Interviewer: The target is a bacterial secretion system C-terminal sorting domain-containing protein: MKNNLFALLAVLLSFNAVAQQPYYNDVDLSLTGQALYVELQNKIDINNNTFTYGDVRDTVKFTDEDPSNSNNVLLIYGYDNSSCLTQRSRDKDDFGGTSCEYNREHTFARSNANPEMGSASNSSTGITADPHNLRPSDQQMNGNRGNKKFDDGSGNAGNVGSGNWYPGDEWKGDVARIMMYMYTRYGDRCLPSLNGIGATQSGNDMLQLYLEWNIEDPVTPFEDQRNAYLENAYGNRNPFIDNPYLATVIWGGEPAEDRWNLFSVNEHSTNAFIVYPNPANTQLSLTTTTALNDAEGVIYTVTGTEVMTFKLSTITTTLDISSLNSGIYLLQVNNNGKKITRQVIVK

The starting minibinder is: MADEDDDITARLPPGNGAIIVSLNGEEVEVASGYSRNNPDGTITFELVDEDGDEVDEVEVPLDGSEVELTPKQREHLRKRARRKLAKERRKR

Computed backbone of the complex, before any changes:
């Protein structure tokens, strides 16, 4: 049984909405699914073109500063103080490749990208230098992970399954949001299944594993610290840290934390509506904030074929969808020419 | 490549993410910021300099056998081991 208590607790803790960062002011956040993926891809595919792998050595001293000890950096996969291998926090000047030193972990492993990222020198730029993908790690812990694919587990970081890697309960959310960023920015070069294990979400290439980790291990102030610094130093942000709910809007699944209150804002500004359950079996309910006179609804296949029409007659409209085959659909409401679309998954 | 009479060996203990370099009988762990398993039953380790630049790679057997080192790899590992051992002496 997965840790549903953490998911429930994360939902309860998400009462604290965070203001949407100005970085996103030119992004159309009313989009969903593949359209939002492309919109965000275009937004984040920009950075300081002089930023190098060498710059990451200094940058991690700020992005990964231990919030409880400004002399230290946090080490990804670390979890206690019992040895250098497992150490969670280390003197920020102990950089290197020998015992008790930290180095730069490519969280999406270089050799797992297709095409591969290639060798990393301190003068390298591009994907190998993208600081959103680079975390301080104990040198032996980094070697233990190697290029192993991420897989599910519990407790501390380590080997799981047949040659796979669990990043640890503390880090799995970080990893998921980094993987979502890498896939969004670099497309199929960083396909989720190249660096992780498990089933893909129905209708797309995102791993259910990463969608689940994004919920189970909510964003921390440490991730916010990284993201804010990197906007200045690198020139873009990881949108899945800023609002994990964007992953739900793009790829589906159970709702992740909505840090921007994006659902409620869209609901108030444009005759927004919610659909539930999603995924649905035989019935789907659509609820608006106000009764919508003259509004019409249509369900399309992802290829644009109309499969159902309906009228919105009250605040809640219930649809019998038992005749729809399993798959992904687009539900569109048109209110006097203004259209809003939601992705619906039929089991 | 003016090698000294140092006795340098390297191996990867089973299940370990770092190679162990023996310099004249004194052991030092040396790892890279990157490794990967190879289909032929070896692991590739990135060798880095003090600045974190990759300078070479070494393939090591997964079974704990000693690694065959090129002269360049031997010199690099000797230098890293000597520096690490000197650093450890200063801490004491």
């Amino acid at each position: 049984m997965k840790n549903n208590l953490f998911a429930l607790l994360a939902v309860l803790l998400s009462f604290n909405a965070v203001a949407q960062q100005p970085y996103y002011n030119d992004v159309d956040l009313s989009l969903t699914g593949q359209a939002l993926y492309v919109e965000l891809q275009n937004k984040i595919d920009i950075n300081n073109n002089t930023f190098t792998y060498g710059d990451v050595r200094d940058t991690v001293k700020f992005t990964d500063e231990d919030p409880s000890n400004s002399n230290n950096v946090l080490l990804i996969y670390g979890y206690d103080n019992s040895s250098c291998l497992t150490q969670r926090s280390r003197d920020k000047d102990d950089f290197g490749g020998t015992s008790c030193e930290y180095n730069r972990e490519h969280t999406f492993a270089r050799s797992n990208a297709n095409p591969e990222m290639g060798s990393a020198s301190n003068s390298s730029t591009g994907i190998t230098a993208d600081p959103h993908n680079l975390r301080p790690s104990d040198q032996q812990m980094n070697g233990n992970r190697g290029n192993k694919k991420f897989d599910d587990g519990s407790g501390n970081a380590g080997n799981v399954g047949s040659g796979n890697w669990y990043p640890g309960d503390e880090w799995k959310g970080d990893v998921a949001r980094i993987m979502m960023y890498m896939y969004t920015r670099y497309g199929d070069r960083c396909l989720p299944s190249l660096n992780g294990i498990g089933a893909t979400q129905s209708g797309n290439d995102m791993l259910q594993l990463y969608l689940e980790w994004n919920i189970e291990d909510p964003v921390t102030p440490f991730e916010d610290q990284r993201n804010a610094y990197l906007e200045n130093a690198y020139g873009n942000r990881n949108p899945f840290i800023d609002n994990p709910y964007l992953a739900t809007v793009i790829w589906g699944g159970e709702p992740a934390e909505d840090r921007w209150n994006l659902f409620s804002v869209n609901e108030h500004s444009t005759n927004a509506f919610i659909v539930y359950p999603n995924p649905a079996n035989t019935q789907l309910s659509l609820t608006t904030t106000t009764a919508l006179n003259d509004a019409e609804g249509v369900i399309y296949t992802v290829t644009g074929t109309e499969v159902m029409t309906f009228k919105l007659s009250t605040i809640t409209t219930t649809l019998d969808i038992s005749s729809l085959n399993s798959g992904i659909y687009l539900l569109q409401v048109n209110n006097n020419g203004k259209k809003i679309t939601r992705q619906v998954i039929v089991k | 490549m003016a090698d000294e009479d140092d006795d340098i060996t390297a191996r990867l203990p089973p299940g370990n993410g770092a190679i162990i370099v023996s310099l004249n009988g004194e052991e030092v762990e040396v790892a890279s910021g990157y490794s990967r398993n190879n289909p032929d039953g070896t692991i590739t380790f990135e060798l880095v300099d003090e600045d974190g630049d990759e300078v070479d790679e070494v393939e090591v057997p997964l079974d704990g056998s000693e690694v065959e080192l090129t002269p360049k790899q031997r010199e690099h590992l000797r230098k890293r081991a000597r520096r690490k051992l000197a650093k450890e002496r200063r801490k004491r």

Designer: Every structure and binding effect here is predicted, and none is measured.

Interviewer: In the binder's fourth strand, Asn37 only grazes the target's Asn147. Would the N37Y mutant bind more weakly than the starting design, or more strongly?

Designer: More strongly, the prediction says, so it becomes the working design. Tyr37 hydrogen-bonds to the target backbone at Gly143 and Asn144 and rests against Gly146 and Lys148, while its own backbone bonds to Asn147. The large ring probably spans this junction of helix and loop better than asparagine can.

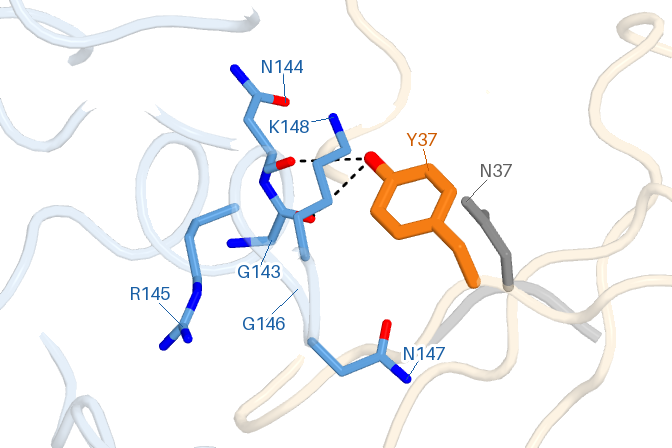
N37Y beside target residues Gly143 to Lys148, with the old side chain gray, the new one orange and the target's residues blue. Here and below, any dashes link polar atoms that lie close in one sampled model; the text counts only contacts that most of the models share.

Interviewer: Lys84, in the binder's helix, lies against the target's Thr98 and hydrogen-bonds to the backbone of Ser99. What is your verdict on K84E?

Designer: Favourable; predicted binding goes up, and the edit stays. Glu84 keeps both contacts and adds a hydrogen bond to the Ser99 side chain. A carboxylate readily accepts a bond from a hydroxyl, which may explain the gain, although contacts also shift elsewhere.

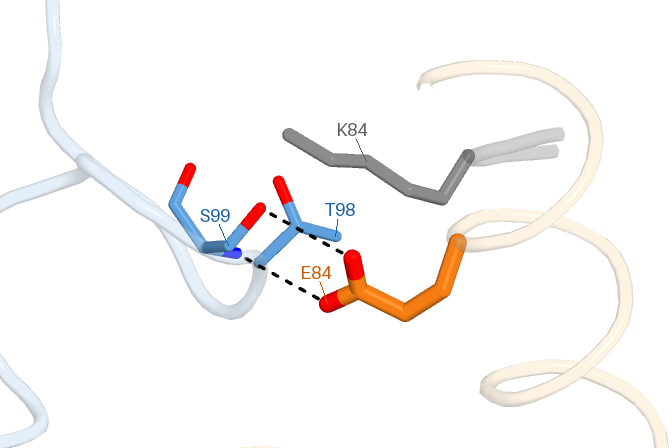
K84E beside the target's Thr98 and Ser99.

Interviewer: Take A18L, S32F, Y37R and E46F together. Binder loop residues Ala18 and Ser32 skim the target's Gln140 and Gln139, Tyr37 meets its Asn147 and Lys148, and Glu46, in the fifth strand, pairs with its Arg110. Is recognition compromised?

Designer: Yes, in the model, so the working design stands. Leu18 settles against Gln140, but neither phenylalanine makes much contact. Plausible costs are the lost salt bridge at position 46 and placing Arg37 near the similarly positive Lys148, though the edits cannot be separated.

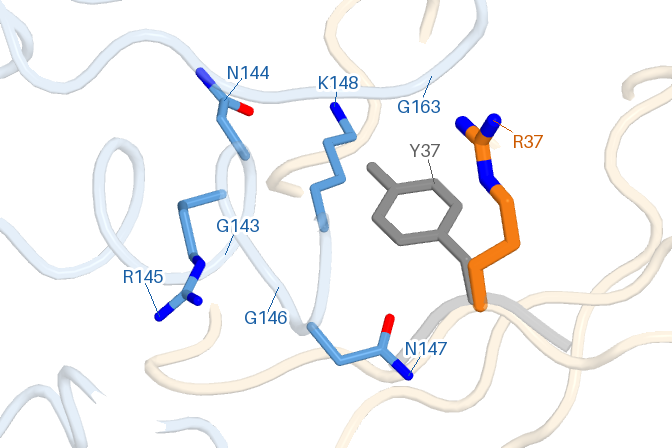
Y37R beside target residues Gly143 to Lys148.

Interviewer: Now A18Q, Y34E, R36T and R80L. Ala18 brushes the target's Gln140. In the fourth strand, Tyr34 contacts target residues Tyr53, Asn103 and Arg104, and Arg36 leans on Asn147. The binder's helical Arg80 bonds to the target's Gly97 backbone. Can this mutant out-bind the working design?

Designer: It is predicted to, and all four edits carry forward. Glu34 forms a salt bridge with the target's Arg110 and hydrogen-bonds to the backbone and side chain of His106, which may outweigh repulsion from neighbouring Glu105. Gln18 bonds to Gln140, while Thr36 and Leu80 hardly reach the target. This mutant alone cannot assign the credit.

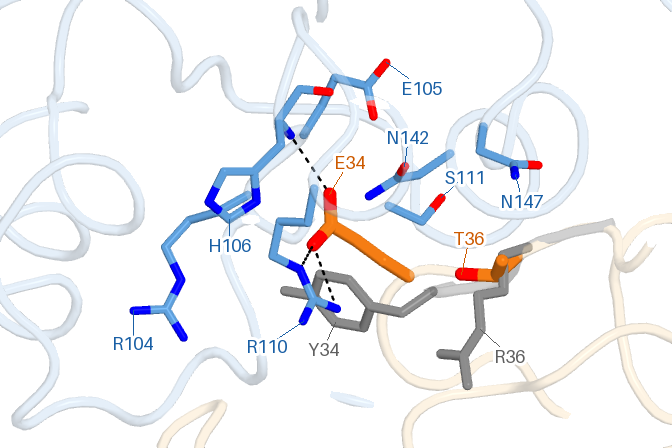
Y34E and R36T near the target's Glu105, His106, Arg110, Ser111 and Asn147.

Interviewer: Consider A31G, E34R, D51N and K87Y. In the binder's loops, Ala31 touches the target's Gln139, and the Asp51 backbone bonds to its Arg57 and Asn122. Glu34 holds the target's His106 and Arg110, and helical Lys87 bonds to its Thr98 and Ser99. How would you summarise the consequence?

Designer: Greatly reduced predicted binding, so none is kept. The model cannot place this mutant reliably, leaving no contacts to interpret. Reversing the charge that faces Arg110 is a reasonable suspect, but any of the edits could contribute.

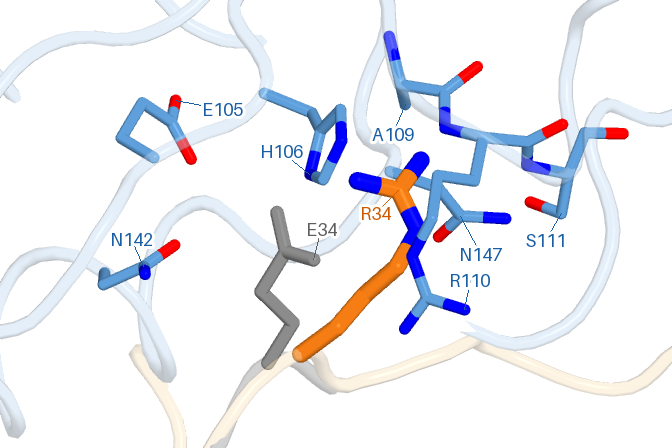
E34R laid onto the earlier design's pose, near the target's Glu105, His106 and Arg110.

Interviewer: E34Q alone removes the charge from that partner of His106 and Arg110. Harmful or helpful?

Designer: Harmful, by prediction, so Glu34 stays. Gln34 gives up both partners and bonds to the target's Gly146 backbone instead. Since the two side chains are nearly the same size, the carboxylate itself seems to matter.

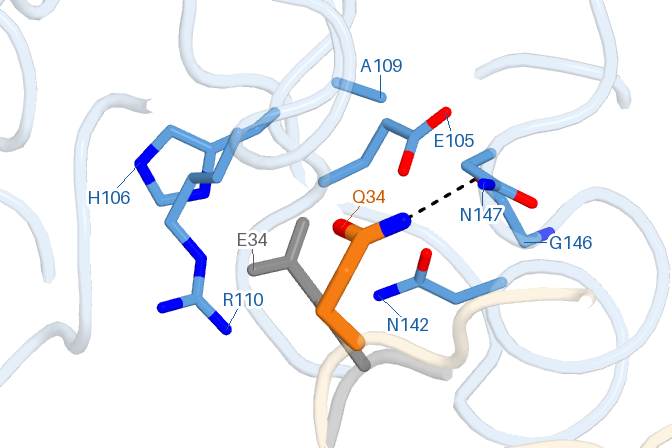
E34Q near the target's His106, Arg110 and Gly146.

Interviewer: The binder's Gln18 lies against the target's Gln140 and hydrogen-bonds to it. Would Q18A bind more weakly or more strongly?

Designer: Probably neither; the predictions are roughly equal, and the working design keeps Gln18. Alanine still touches Gln140. The hydrogen bond appears to add little, perhaps because water satisfies these amides about as well.

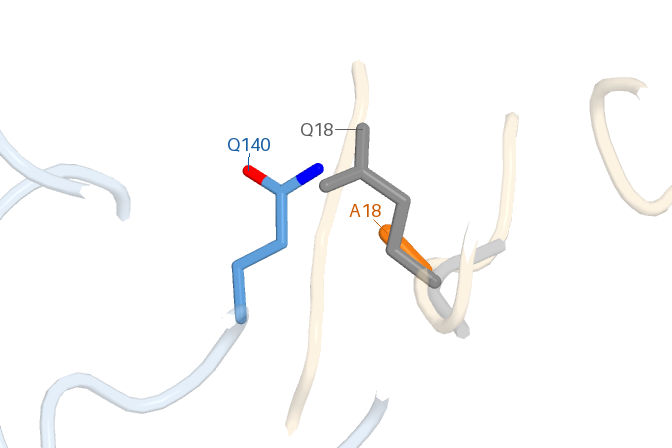
Q18A beside the target's Gln140.

Interviewer: Y37N removes the ring lying along the target's Gly143 to Lys148 stretch. What verdict does it get?

Designer: Unfavourable; computed binding goes down, and Tyr37 remains. Asn37 preserves the backbone bond to the target's Asn147 but loses the ring's packing and the bonds to Gly143 and Asn144. Tyrosine thus seems to matter in this altered background too.

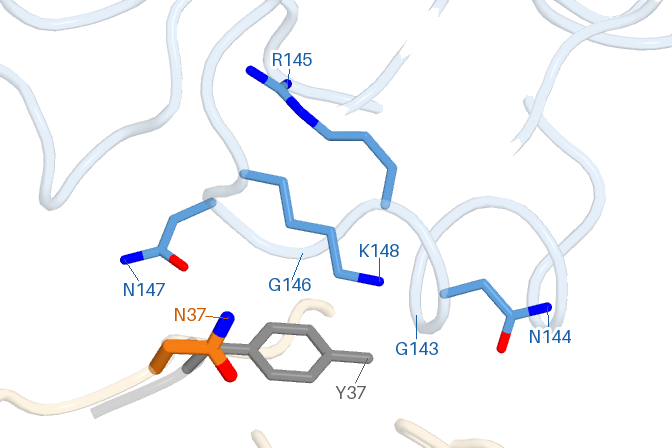
Y37N beside target residues Gly143 to Lys148.

Interviewer: E34F and E84A replace the glutamates that engage the target's His106 and Arg110, and its Thr98 and Ser99. Do they compromise recognition?

Designer: Yes, severely in the prediction, and both are dropped. Phe34 lies against the target's Gly146 and Asn147 instead, and Ala84 retains only Thr98. Losing two sets of polar contacts probably explains the fall, though each edit's share is unknown.

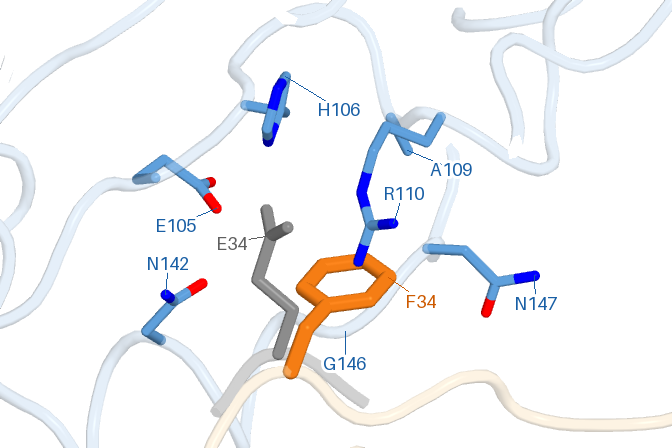
E34F near the target's His106, Arg110, Gly146 and Asn147.

Interviewer: The binder's Ala31 sits against the target's Gln139. Can A31M out-bind the working design?

Designer: No, it ties in the model, so Ala31 stays. Methionine additionally reaches the target's Gly96 and Gly97, but lying along those glycines may bury too little to repay immobilising a flexible side chain.

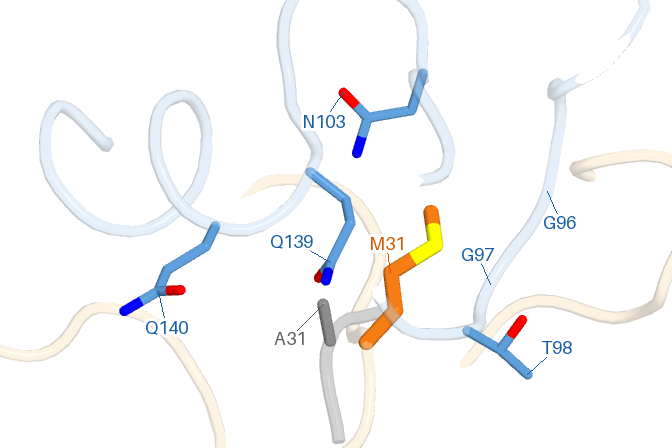
A31M near the target's Gly96, Gly97 and Gln139.

Interviewer: Asp51 bonds through its backbone to the target's Arg57 and Asn122. Arg83, in the binder's helix, touches the target's Thr98 and forms a salt bridge with Glu101. What is the consequence of D51M with R83S?

Designer: Essentially unaltered predicted binding, and neither is adopted. Met51 keeps the bond to Asn122 and rests against Arg57, while Ser83 loses the salt bridge. Either both original side chains are dispensable, or the effects cancel.

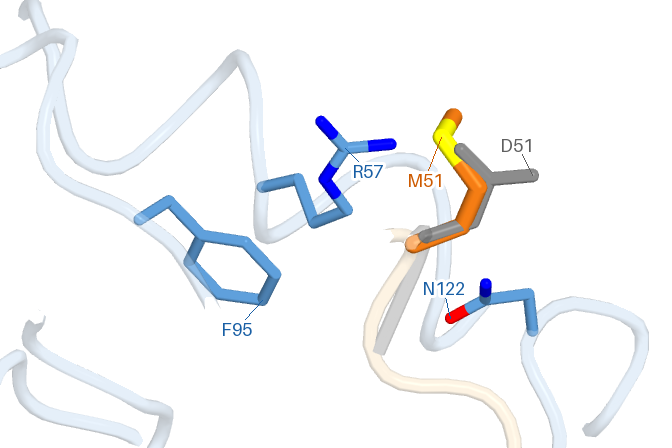
D51M near the target's Arg57, Phe95 and Asn122.

Interviewer: Pro13, in a binder loop, has no lasting target contact. Ser35, in the fourth strand, touches the target's Gly143 and bonds to its backbone. Is P13A with S35A harmful or helpful?

Designer: Helpful, according to the model, and both join the working design. Ala35 lacks the hydroxyl but still fits against Gly143, and its backbone bonds to that of the target's Asn147. That pairing may be the benefit, although Ala13 could act indirectly while still making no steady contact.

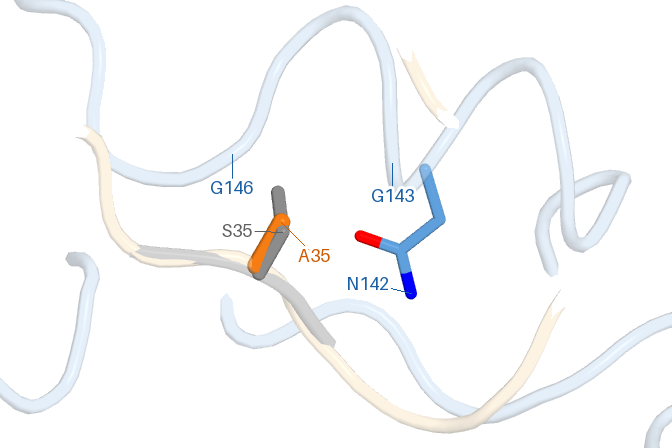
S35A near the target's Asn142, Gly143 and Gly146.

Interviewer: Take N16L, Q18V, G33A and Y37E. The binder's Asn16 skims the target's Gln140 and Asn144, and Gly33 skims its Asn103. Gln18 bonds to Gln140, and Tyr37 covers the target's Gly146 and Lys148. Weaker or stronger?

Designer: Much weaker, the model suggests, so the working design is unchanged. Leu16 and Glu37 have no stable contact, Val18 and Ala33 make only glancing ones, and the binder's Glu34 loses its bond to the target's His106 backbone. Losing tyrosine probably contributes, given Y37N, and glutamate finds no salt bridge with Lys148 to compensate.

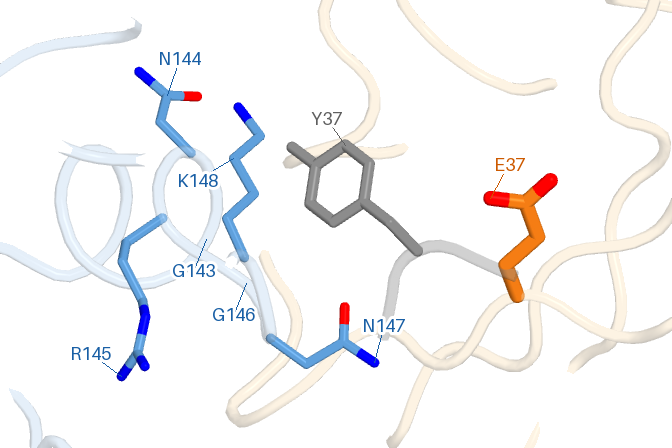
Y37E beside target residues Gly143 to Lys148.

Interviewer: What verdict would you give G17P, D51L, G52P and E84H? The first three positions are in loops and bond through their backbones: Gly17 to the target's Asn144, Asp51 to its Arg57 and Asn122, and Gly52 to its Arg104. Glu84 holds its Thr98 and Ser99.

Designer: Unfavourable; expected binding drops, and the set is left behind. The binder shifts on the target. Pro17 touches target residues Gly143 and Asn144 without the hydrogen bond, Leu51 and Pro52 disengage, and His84 keeps only Thr98. Prolines may distort these loops, though losing the Ser99 bonds could matter too.

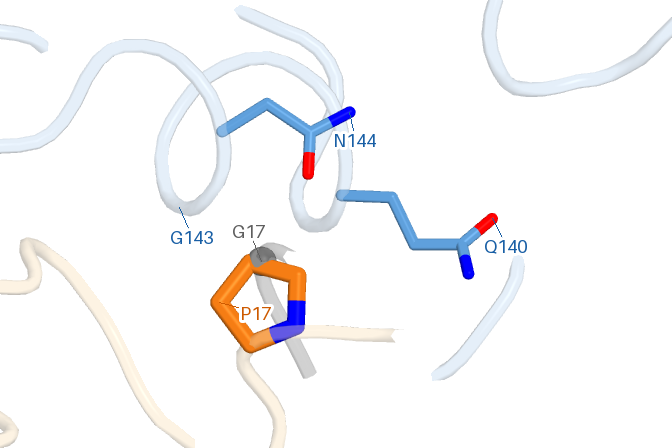
G17P near the target's Gln140, Gly143 and Asn144.

Interviewer: G17Q alone changes that glycine bonded to the target's Asn144. Does it compromise recognition?

Designer: Yes, predicted recognition suffers, so Gly17 stays. Gln17 keeps the backbone bond and adds packing against Asn144, so the contacts do not explain the loss. The loop may need a backbone shape that comes most easily to glycine.

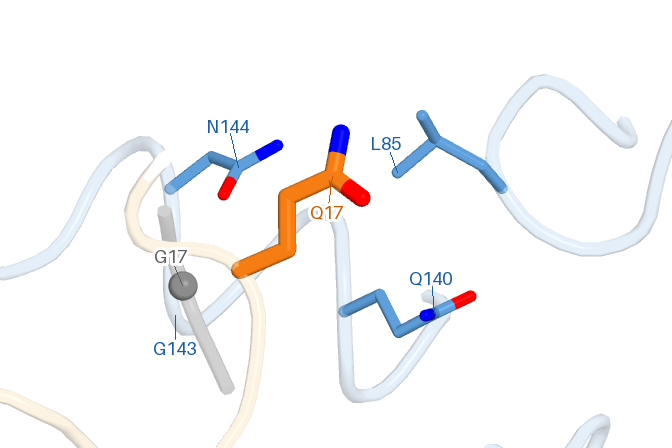
G17Q near the target's Gln140, Gly143 and Asn144.

Interviewer: Which design comes out best overall?

Designer: The one carrying P13A, A18Q, Y34E, S35A, R36T, N37Y, R80L and K84E. It is predicted to bind far better than the start, with a confidently modelled interface: MADEDDDITARLAPGNGQIIVSLNGEEVEVASGEATYNPDGTITFELVDEDGDEVDEVEVPLDGSEVELTPKQREHLRKLARRELAKERRKR

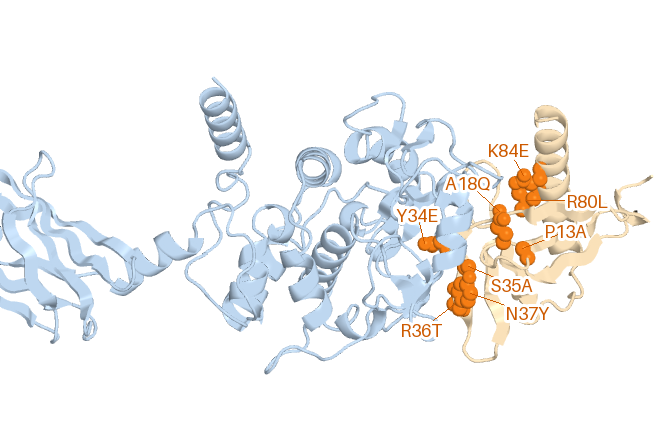
The final complex, with the target pale blue, the binder pale orange and side chains that differ from the start as orange spheres.

Interviewer: What does this target want from a binder?

Designer: The predictions favour three side chains, each supported by a single edit: glutamate at binder position 34 for the target's His106 and Arg110, tyrosine at 37 for its Gly143 to Lys148 stretch, and glutamate at 84 for its Thr98 and Ser99. They also favour glycine at 17 and, less certainly, alanine at 35, both bonding through the backbone. There is latitude at 18 and 31, and possibly 51 and 83, so extra contacts are no guarantee of a predicted gain.

They argue against removing the charge at 34, giving up the ring at 37 or enlarging residue 17. With evidence only from combined edits, they also discourage positive charges facing the target's Arg110 or Lys148, and prolines in place of the binder's contacting loop glycines.